Side-chain requirements for a minibinder against a recombinase catalytic domain

A binder for this site must cover exposed aromatic and aliphatic side chains while accommodating the acidic groups around them. Burying nonpolar surface is generally favorable, but taking water from a carboxylate is costly unless a polar partner replaces it. The target is a resolvase/invertase-type recombinase catalytic domain-containing protein from Rhodobacterales, and the binder has 86 residues. All structures and binding outcomes here come from computation, not experiment.

Target sequence: MSIIWGYILEAPGRPPLAKQREVMRALGVDMSEFGTCWHDKITKGSTRPRSQLTGRNDLLLAVMEGDKVVIAAPLCLGLSERDAAWLLAELAERKVEVTVNGDLDTIKPGDDHSDMLRRVASAHNVHHVRVAKAKARAKSK

Starting binder sequence: MSEEEQRELAEEIRSRGFSPGDQLHIFFAFKAIMAEDKERRARFRSFAPEEFREVVDEIAEELGDEPLSLEKGKELLERLKEAKRR

Folding the sequences together gives this model.
Amino acid sequence: MSIIWGYILEAPGRPPLAKQREVMRALGVDMSEFGTCWHDKITKGSTRPRSQLTGRNDLLLAVMEGDKVVIAAPLCLGLSERDAAWLLAELAERKVEVTVNGDLDTIKPGDDHSDMLRRVASAHNVHHVRVAKAKARAKSK
Amino acid sequence: MSEEEQRELAEEIRSRGFSPGDQLHIFFAFKAIMAEDKERRARFRSFAPEEFREVVDEIAEELGDEPLSLEKGKELLERLKEAKRR
């Protein structure tokens, strides 16, 4: 029997916790306290996501071939484009199905990741532009 | 066990000062006891070290078909803590 895991990443630019939890419930993740959802919260940018996202590390320890992972949005895969691509590769190596809501796309083991990687890159580019605009406004005060 | 009781127990586990690795193993022991079916129980049980798996098996036998109560959950936690010191 496969398990449906969830992973919530709270960080700047990502959907609010309540929205991510809604996605998890809708896609069959057991959201109970001892259920199948892992969670990280980052309040500032990080240069070491693979050591700081301990919930994501625990997810990677727990998944087995044939399991499913639910992510609320492309930005929730990681803290940078490279970090998100790394997670997708790790899940592919473990032969885990990945669903990223917002696209309603499911990536099955063996599927080509090109479309999802492009969406990840686009989401991070939009995010970086928004951060840069916000910094420019703060400096011009 | 109610959602509120589960939250209370989870907060107690987090506040006990276990190492992150031990805390994770304890959470997997609880996931195993509270699993909906035997396959999920076996999956979650397999992530716990042998000494924790023994405690899980003992508690599961003591419970039979009964769901885990808050009182029995606190007992499980104390027995896992004791097992770790062995």
């Amino acid at each position: 029997m496969s398990i449906i895991w969830g992973y919530i990443l709270e960080a700047p630019g990502r959907p609010p916790l309540a929205k991510q939890r809604e996605v998890m419930r809708a896609l069959g993740v057991d959201m109970s306290e001892f259920g199948t959802c892992w969670h990280d919260k980052i309040t500032k940018g990080s240069t070491r996501p693979r050591s700081q996202l301990t919930g994501r590390n625990d997810l990677l320890l727990a998944v087995m071939e044939g399991d499913k992972v639910v992510i609320a949005a492309p930005l929730c895969l990681g803290l940078s484009e490279r970090d998100a691509a790394w997670l997708l590769a790790e899940l592919a190596e473990r032969k885990v199905e990945v669903t990223v809501n917002g696209d309603l796309d499911t990536i099955k083991p063996g599927d080509d990741h090109s479309d999802m990687l492009r969406r990840v890159a686009s989401a991070h580019n939009v995010h970086h532009v928004r951060v840069a605009k916000a910094k420019a406004r703060a400096k011009s005060k | 066990m109610s959602e509120e009781e589960q939250r209370e127990l989870a907060e107690e586990i987090r506040s006990r000062g276990f190492s992150p690795g031990d805390q994770l193993h304890i959470f997997f022991a609880f996931k195993a006891i509270m699993a909906e079916d035997k396959e999920r129980r076996a999956r979650f049980r397999s992530f716990a070290p042998e000494e924790f798996r023994e405690v899980v098996d003992e508690i599961a036998e003591e419970l039979g078909d009964e769901p885990l109560s808050l009182e029995k959950g606190k007992e499980l936690l104390e027995r896992l803590k004791e097992a770790k010191r062995r």

In the starting model, the binder's first two helices surround a target loop residue, Phe34. The second also reaches the target's Trp38, on a strand, and Asp58 and Ala62, on a helix. The third lies against target residues Met1, Ile3, Trp5, Ala62, Met64 and Asp67. Each candidate carries a mutation in the binder and is compared with the reference, the best design so far, which is initially the starting design.

Following D37I, predicted binding falls sharply. Asp37, in a binder loop, only grazes the target's Met1, and isoleucine finds no stable partner. The binder shifts: its Leu24 leaves the target's Trp38 and Asp58, and its Glu39 leaves Met1. New contacts from binder Phe28 to target Asp58 and binder Lys31 to the backbone of target Cys37 apparently do not compensate. The aspartate may help shape the loop that positions the helices.

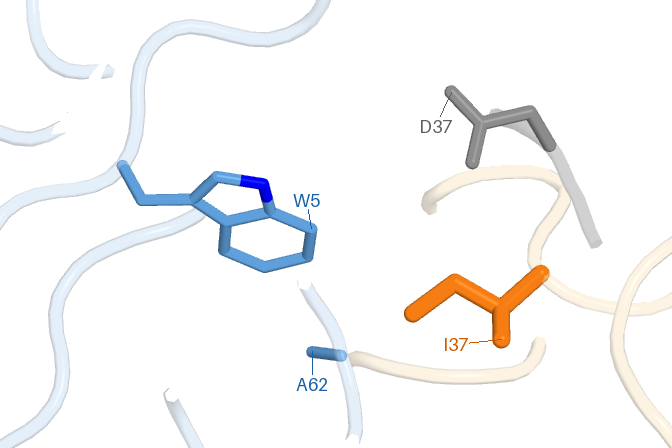
D37I near target Trp5 and Ala62, with the old binder laid onto the new pose, the old side chain gray, the new one orange and target residues blue. The close-ups each come from a single predicted structure, whose polar contacts are dashed; the description keeps to bonds found in a majority of the models.

The F44H variant's predicted affinity sinks below that of the reference. Phe44, on the binder's third helix, rests against the target's strand residues Ile3 and Trp5, whereas histidine retains only Trp5. Its more polar ring is probably a poorer match for this nonpolar surface.

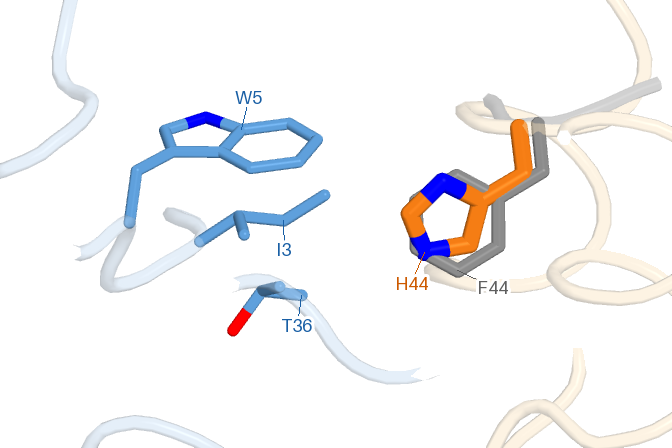
F44H with target Ile3, Trp5 and Thr36.

For F44M, computed binding improves, and this candidate becomes the reference. Methionine also keeps Trp5 and gives up Ile3 on the target, so losing Ile3 is unlikely to explain the histidine result alone. Meanwhile, the binder's Arg40 gains a salt bridge to the target's Asp30. A flexible, nonpolar chain may fit against the tryptophan while letting this neighboring pair form.

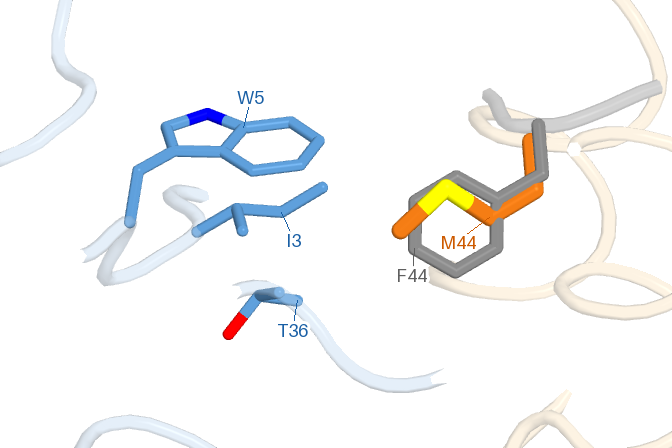
F44M beside target Ile3, Trp5 and Thr36.

The model indicates that R43E greatly weakens the interface, and it finds no reliable binding arrangement. In the reference, Arg43 of the binder's third helix lies along the target's Ile3 and Met64 and forms a salt bridge with Asp67. Glutamate is shorter and would bring a negative charge toward that aspartate, plausibly replacing attraction with repulsion.

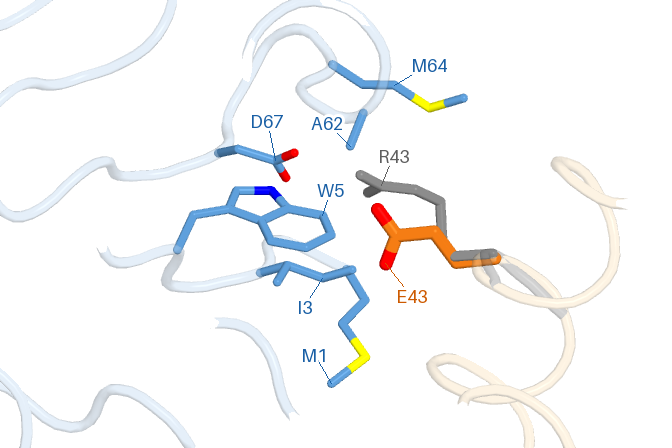
R43E laid onto the earlier design's pose, with target residues including Ile3, Met64 and Asp67.

After R40I, binding is predicted to be much reduced. Arg40, on the same binder helix, both touches the target's Asp30 and pairs with its charge. Isoleucine contacts the target's Ile3 instead, and this nonpolar contact seems a poor substitute for the salt bridge.

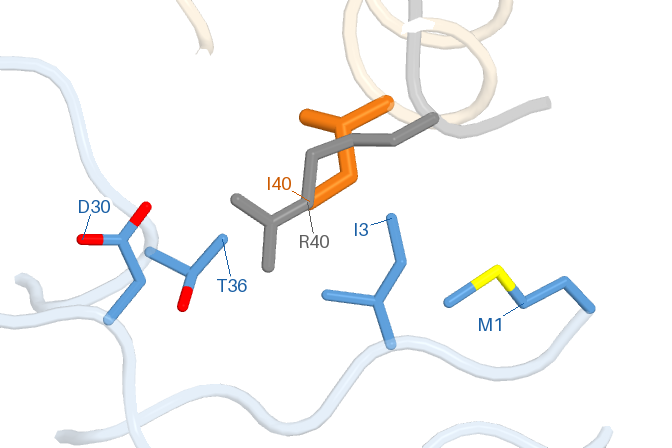
R40I with target Met1, Ile3, Asp30 and Thr36.

The expected affinity of the L24D variant lies far below that of the reference. Leu24, on the binder's second helix, sits against the target's Trp38 and Asp58. Aspartate loses the tryptophan and remains beside Asp58, so lost hydrophobic contact and repulsion between like charges probably both contribute.

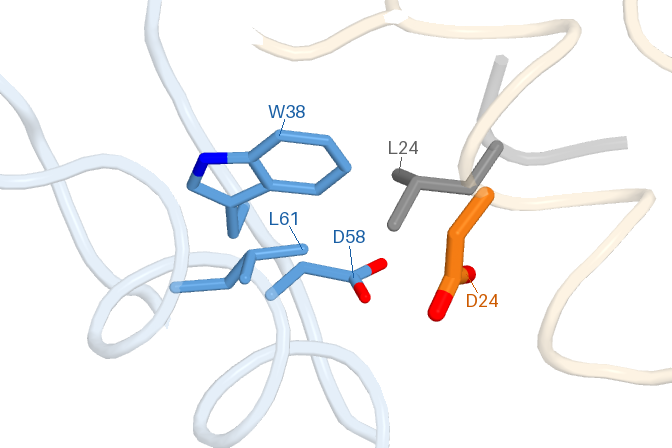
L24D with target Trp38, Asp58 and Leu61.

With Q6W, computed binding deteriorates severely. Gln6, on the binder's first helix, lies against the target's Glu33 and Phe34, but with tryptophan the complex cannot be modelled with confidence. The bulky indole may not fit where glutamine meets this loop.

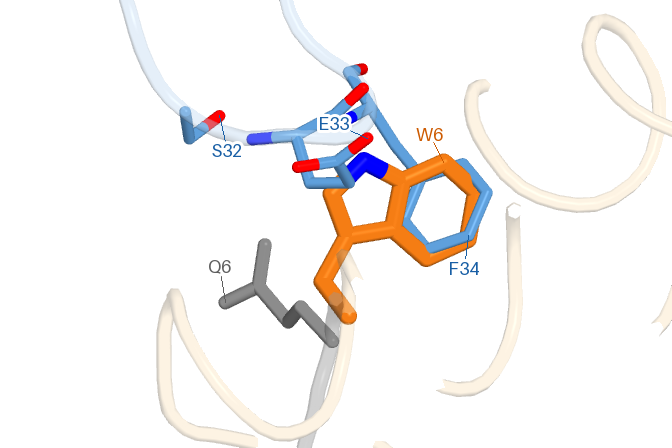
Q6W laid onto the earlier design's pose, near target Ser32, Glu33 and Phe34.

According to the model, M44N leaves a far weaker interface. The binder's Met44 contacts the target's Trp5, whereas the asparagine variant has no convincing placement on the target. A short, polar amide probably covers the tryptophan poorly, consistent with the earlier preference for methionine and phenylalanine over histidine.

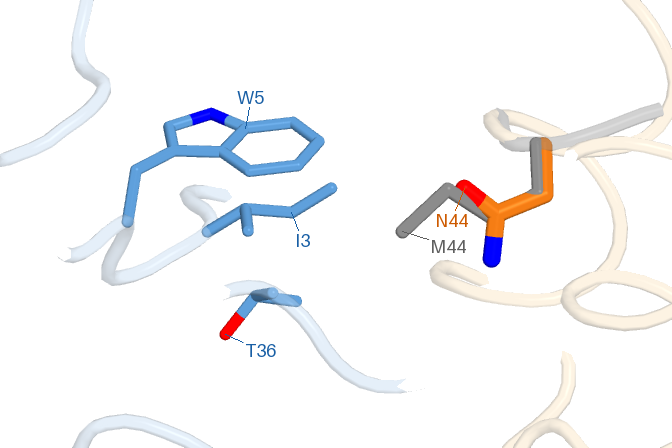
M44N laid onto the earlier design's pose, near target Ile3, Trp5 and Thr36.

Following K31N, predicted binding drops steeply. Lys31, on the binder's second helix, runs along the target's Phe34 and Trp38 and hydrogen bonds to the backbone of Gly35. Asparagine offers only a hydrogen bond to the Phe34 backbone, and the binder's Phe28 also loses Trp38. Binder residues Arg7, Phe27 and Arg40 gain contacts with the target's Glu33, Trp38 and Phe34 backbone, respectively, without making up the deficit. Lysine probably suits the position because its long hydrocarbon chain covers the rings while delivering an amine to the backbone.

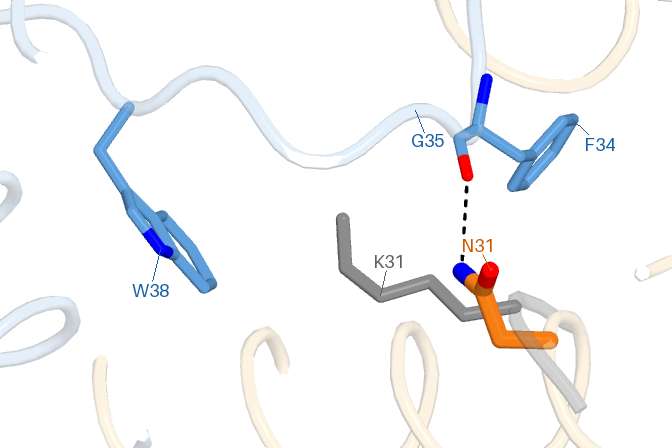
K31N with target Phe34, Gly35 and Trp38.

The R14I variant's predicted affinity stays about level with the reference, which is retained. Arg14, on the binder's first helix, forms a salt bridge with the target's Glu33, while isoleucine makes no lasting contact. This ion pair therefore appears dispensable, perhaps because water competes effectively for both charges.

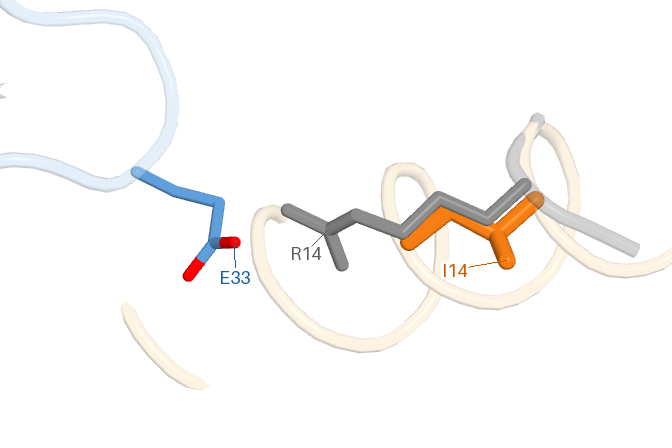
R14I and target Glu33.

For Q6L, computed binding is much poorer. Leucine keeps glutamine's contact with the target's Phe34 but loses Glu33, and the binder's Lys31 comes away from the target's Trp38. Together with the tryptophan result, this suggests that a slender, polar side chain suits this spot beside the glutamate better than a hydrophobic one.

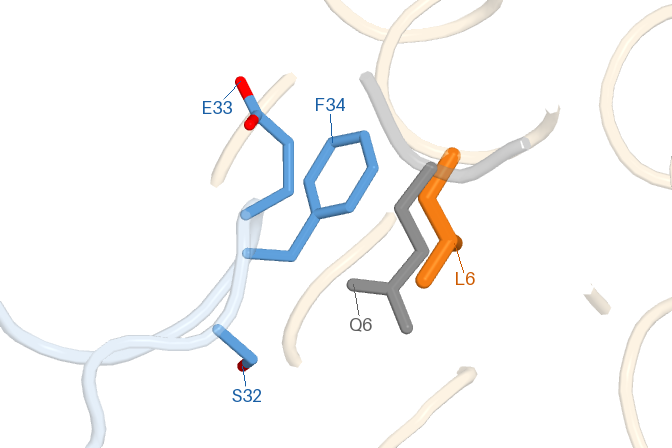
Q6L near target Ser32, Glu33 and Phe34.

The model predicts that R14H weakens the interface. Histidine gives up the salt bridge to the target's Glu33 and makes no persistent contact in its place. Isoleucine loses the same bridge without an evident penalty, so the contacts do not explain the difference.

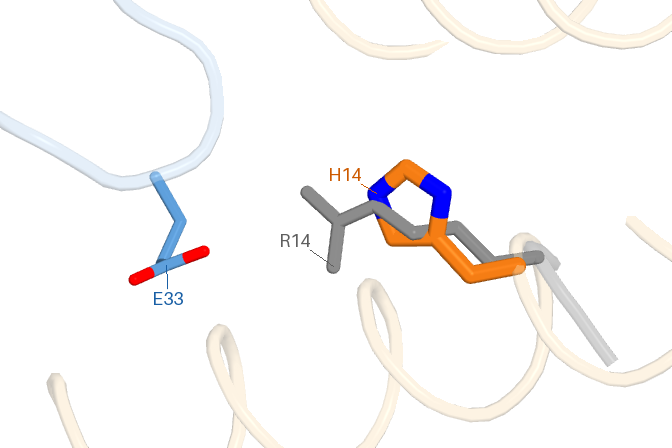
R14H and target Glu33.

After R43W, binding is expected to be greatly reduced, and no dependable model of the complex emerges. Tryptophan offers ample nonpolar surface for the target's Ile3 and Met64, but it is rigid and cannot form arginine's salt bridge with Asp67. As with glutamate, the result suggests a need for both flexible reach and positive charge.

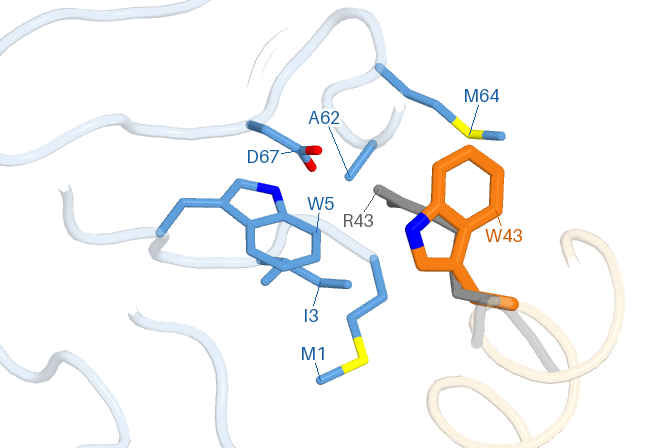
R43W laid onto the earlier design's pose, with target residues including Ile3, Met64 and Asp67.

The E39Y variant's predicted affinity rises above that of the reference, and it becomes the new reference, carrying F44M forward. Glu39, on the binder's third helix, touches the target's Met1 and hydrogen bonds to its backbone. Tyrosine preserves both interactions and also reaches the target's Ser2. Its ring probably covers more of this end of the target chain while still supplying a polar group.

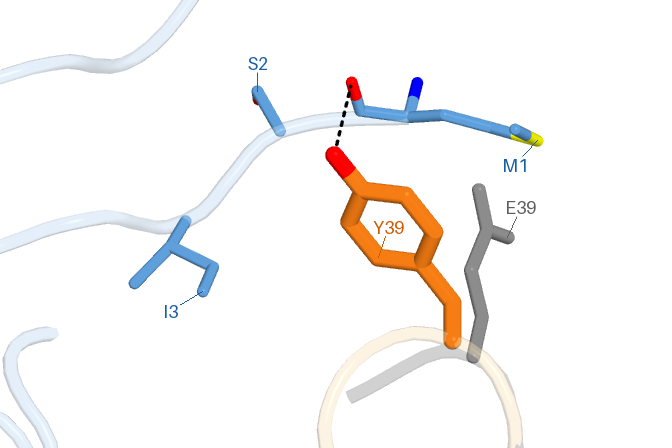
E39Y with target Met1, Ser2 and Ile3.

With L9P, computed binding declines drastically. Leu9, on the binder's first helix, helps enclose the target's Phe34, and the proline variant cannot be placed on the target with confidence. Proline lacks the backbone hydrogen that a helix needs, so it may distort the helix as well as remove leucine's contact.

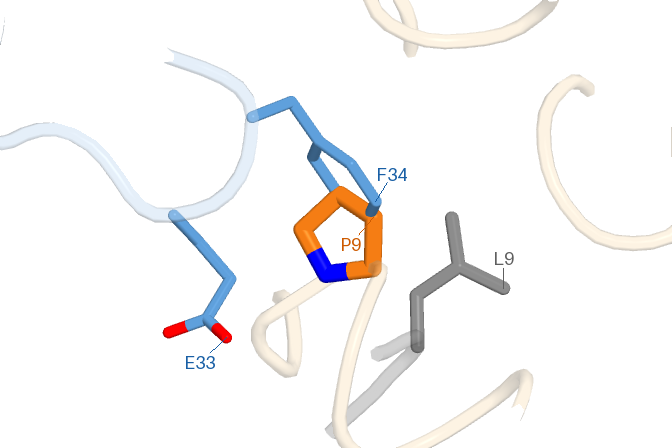
L9P laid onto the earlier design's pose, near target Glu33 and Phe34.

In the model, R40Y substantially weakens the interface. Tyrosine exchanges the salt bridge to the target's Asp30 for contacts with its Ile3 and Thr36, and the binder's Tyr39 loses the target's Ser2. As with isoleucine, added surface contact does not appear to replace the charge pair.

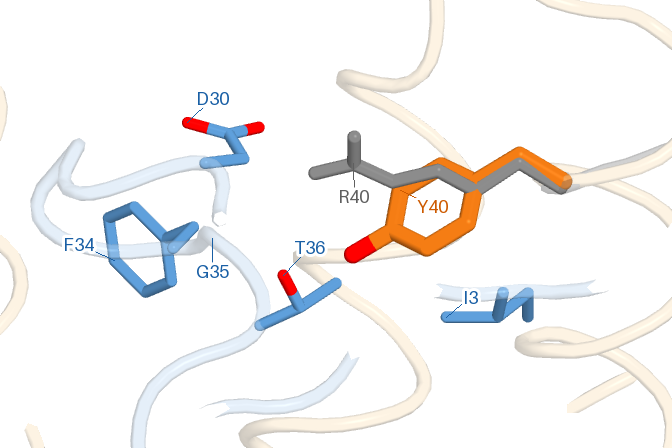
R40Y with target residues including Ile3, Asp30 and Thr36.

Following I13V, predicted binding is essentially unaltered, and the reference stands. Ile13, on the binder's first helix, touches the target's Phe34, whereas the shorter valine has no consistent contact. The other binder side chains around that ring probably provide enough cover.

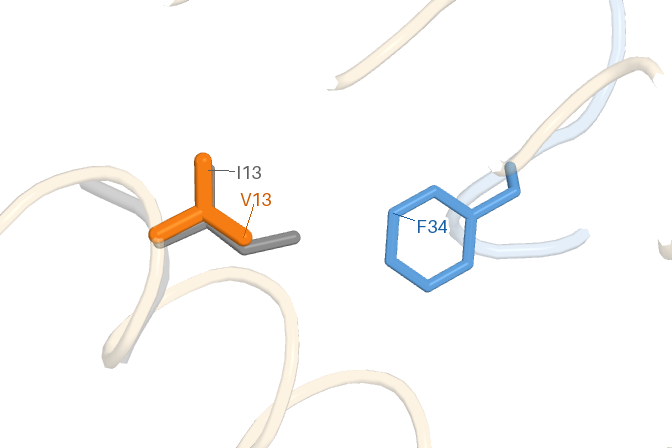
I13V and target Phe34.

The best design overall is E39Y/F44M. Its interface is modelled with confidence, and its predicted binding is far better than that of the starting design.

Final binder sequence: MSEEEQRELAEEIRSRGFSPGDQLHIFFAFKAIMAEDKYRRARMRSFAPEEFREVVDEIAEELGDEPLSLEKGKELLERLKEAKRR

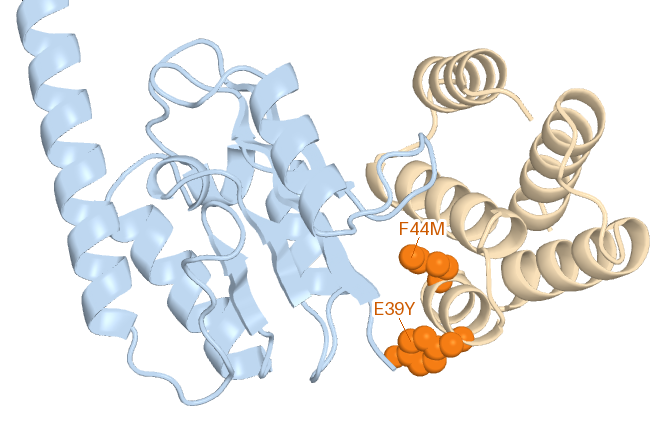
The final complex, with the target pale blue, the binder pale orange and the side chains changed by E39Y/F44M shown as orange spheres.

The predictions favor a binder that covers the target's Phe34 and Trp38 with intact helices, using Leu9, Leu24, the long chain of Lys31 and a polar Gln6 beside the target's Glu33. Binder residues Ala10, Phe27, Phe28, Phe30 and Met34 also line this surface, although their individual contributions are untested. On the third helix, the predictions favor arginines at 40 and 43 for the target's Asp30 and Asp67, a flexible nonpolar methionine at 44 for Trp5, and tyrosine at 39 for Met1 and Ser2. Binder position 13 accepts valine, and position 14 accepts isoleucine but fares worse with histidine. The changes they disfavor are negative charge facing the target's Asp58 or Asp67, polar side chains against its Trp5, and, within the binder, hydrophobic replacements for Gln6, Arg40, Arg43 or the loop residue Asp37, shortening Lys31 to asparagine, and proline in place of Leu9.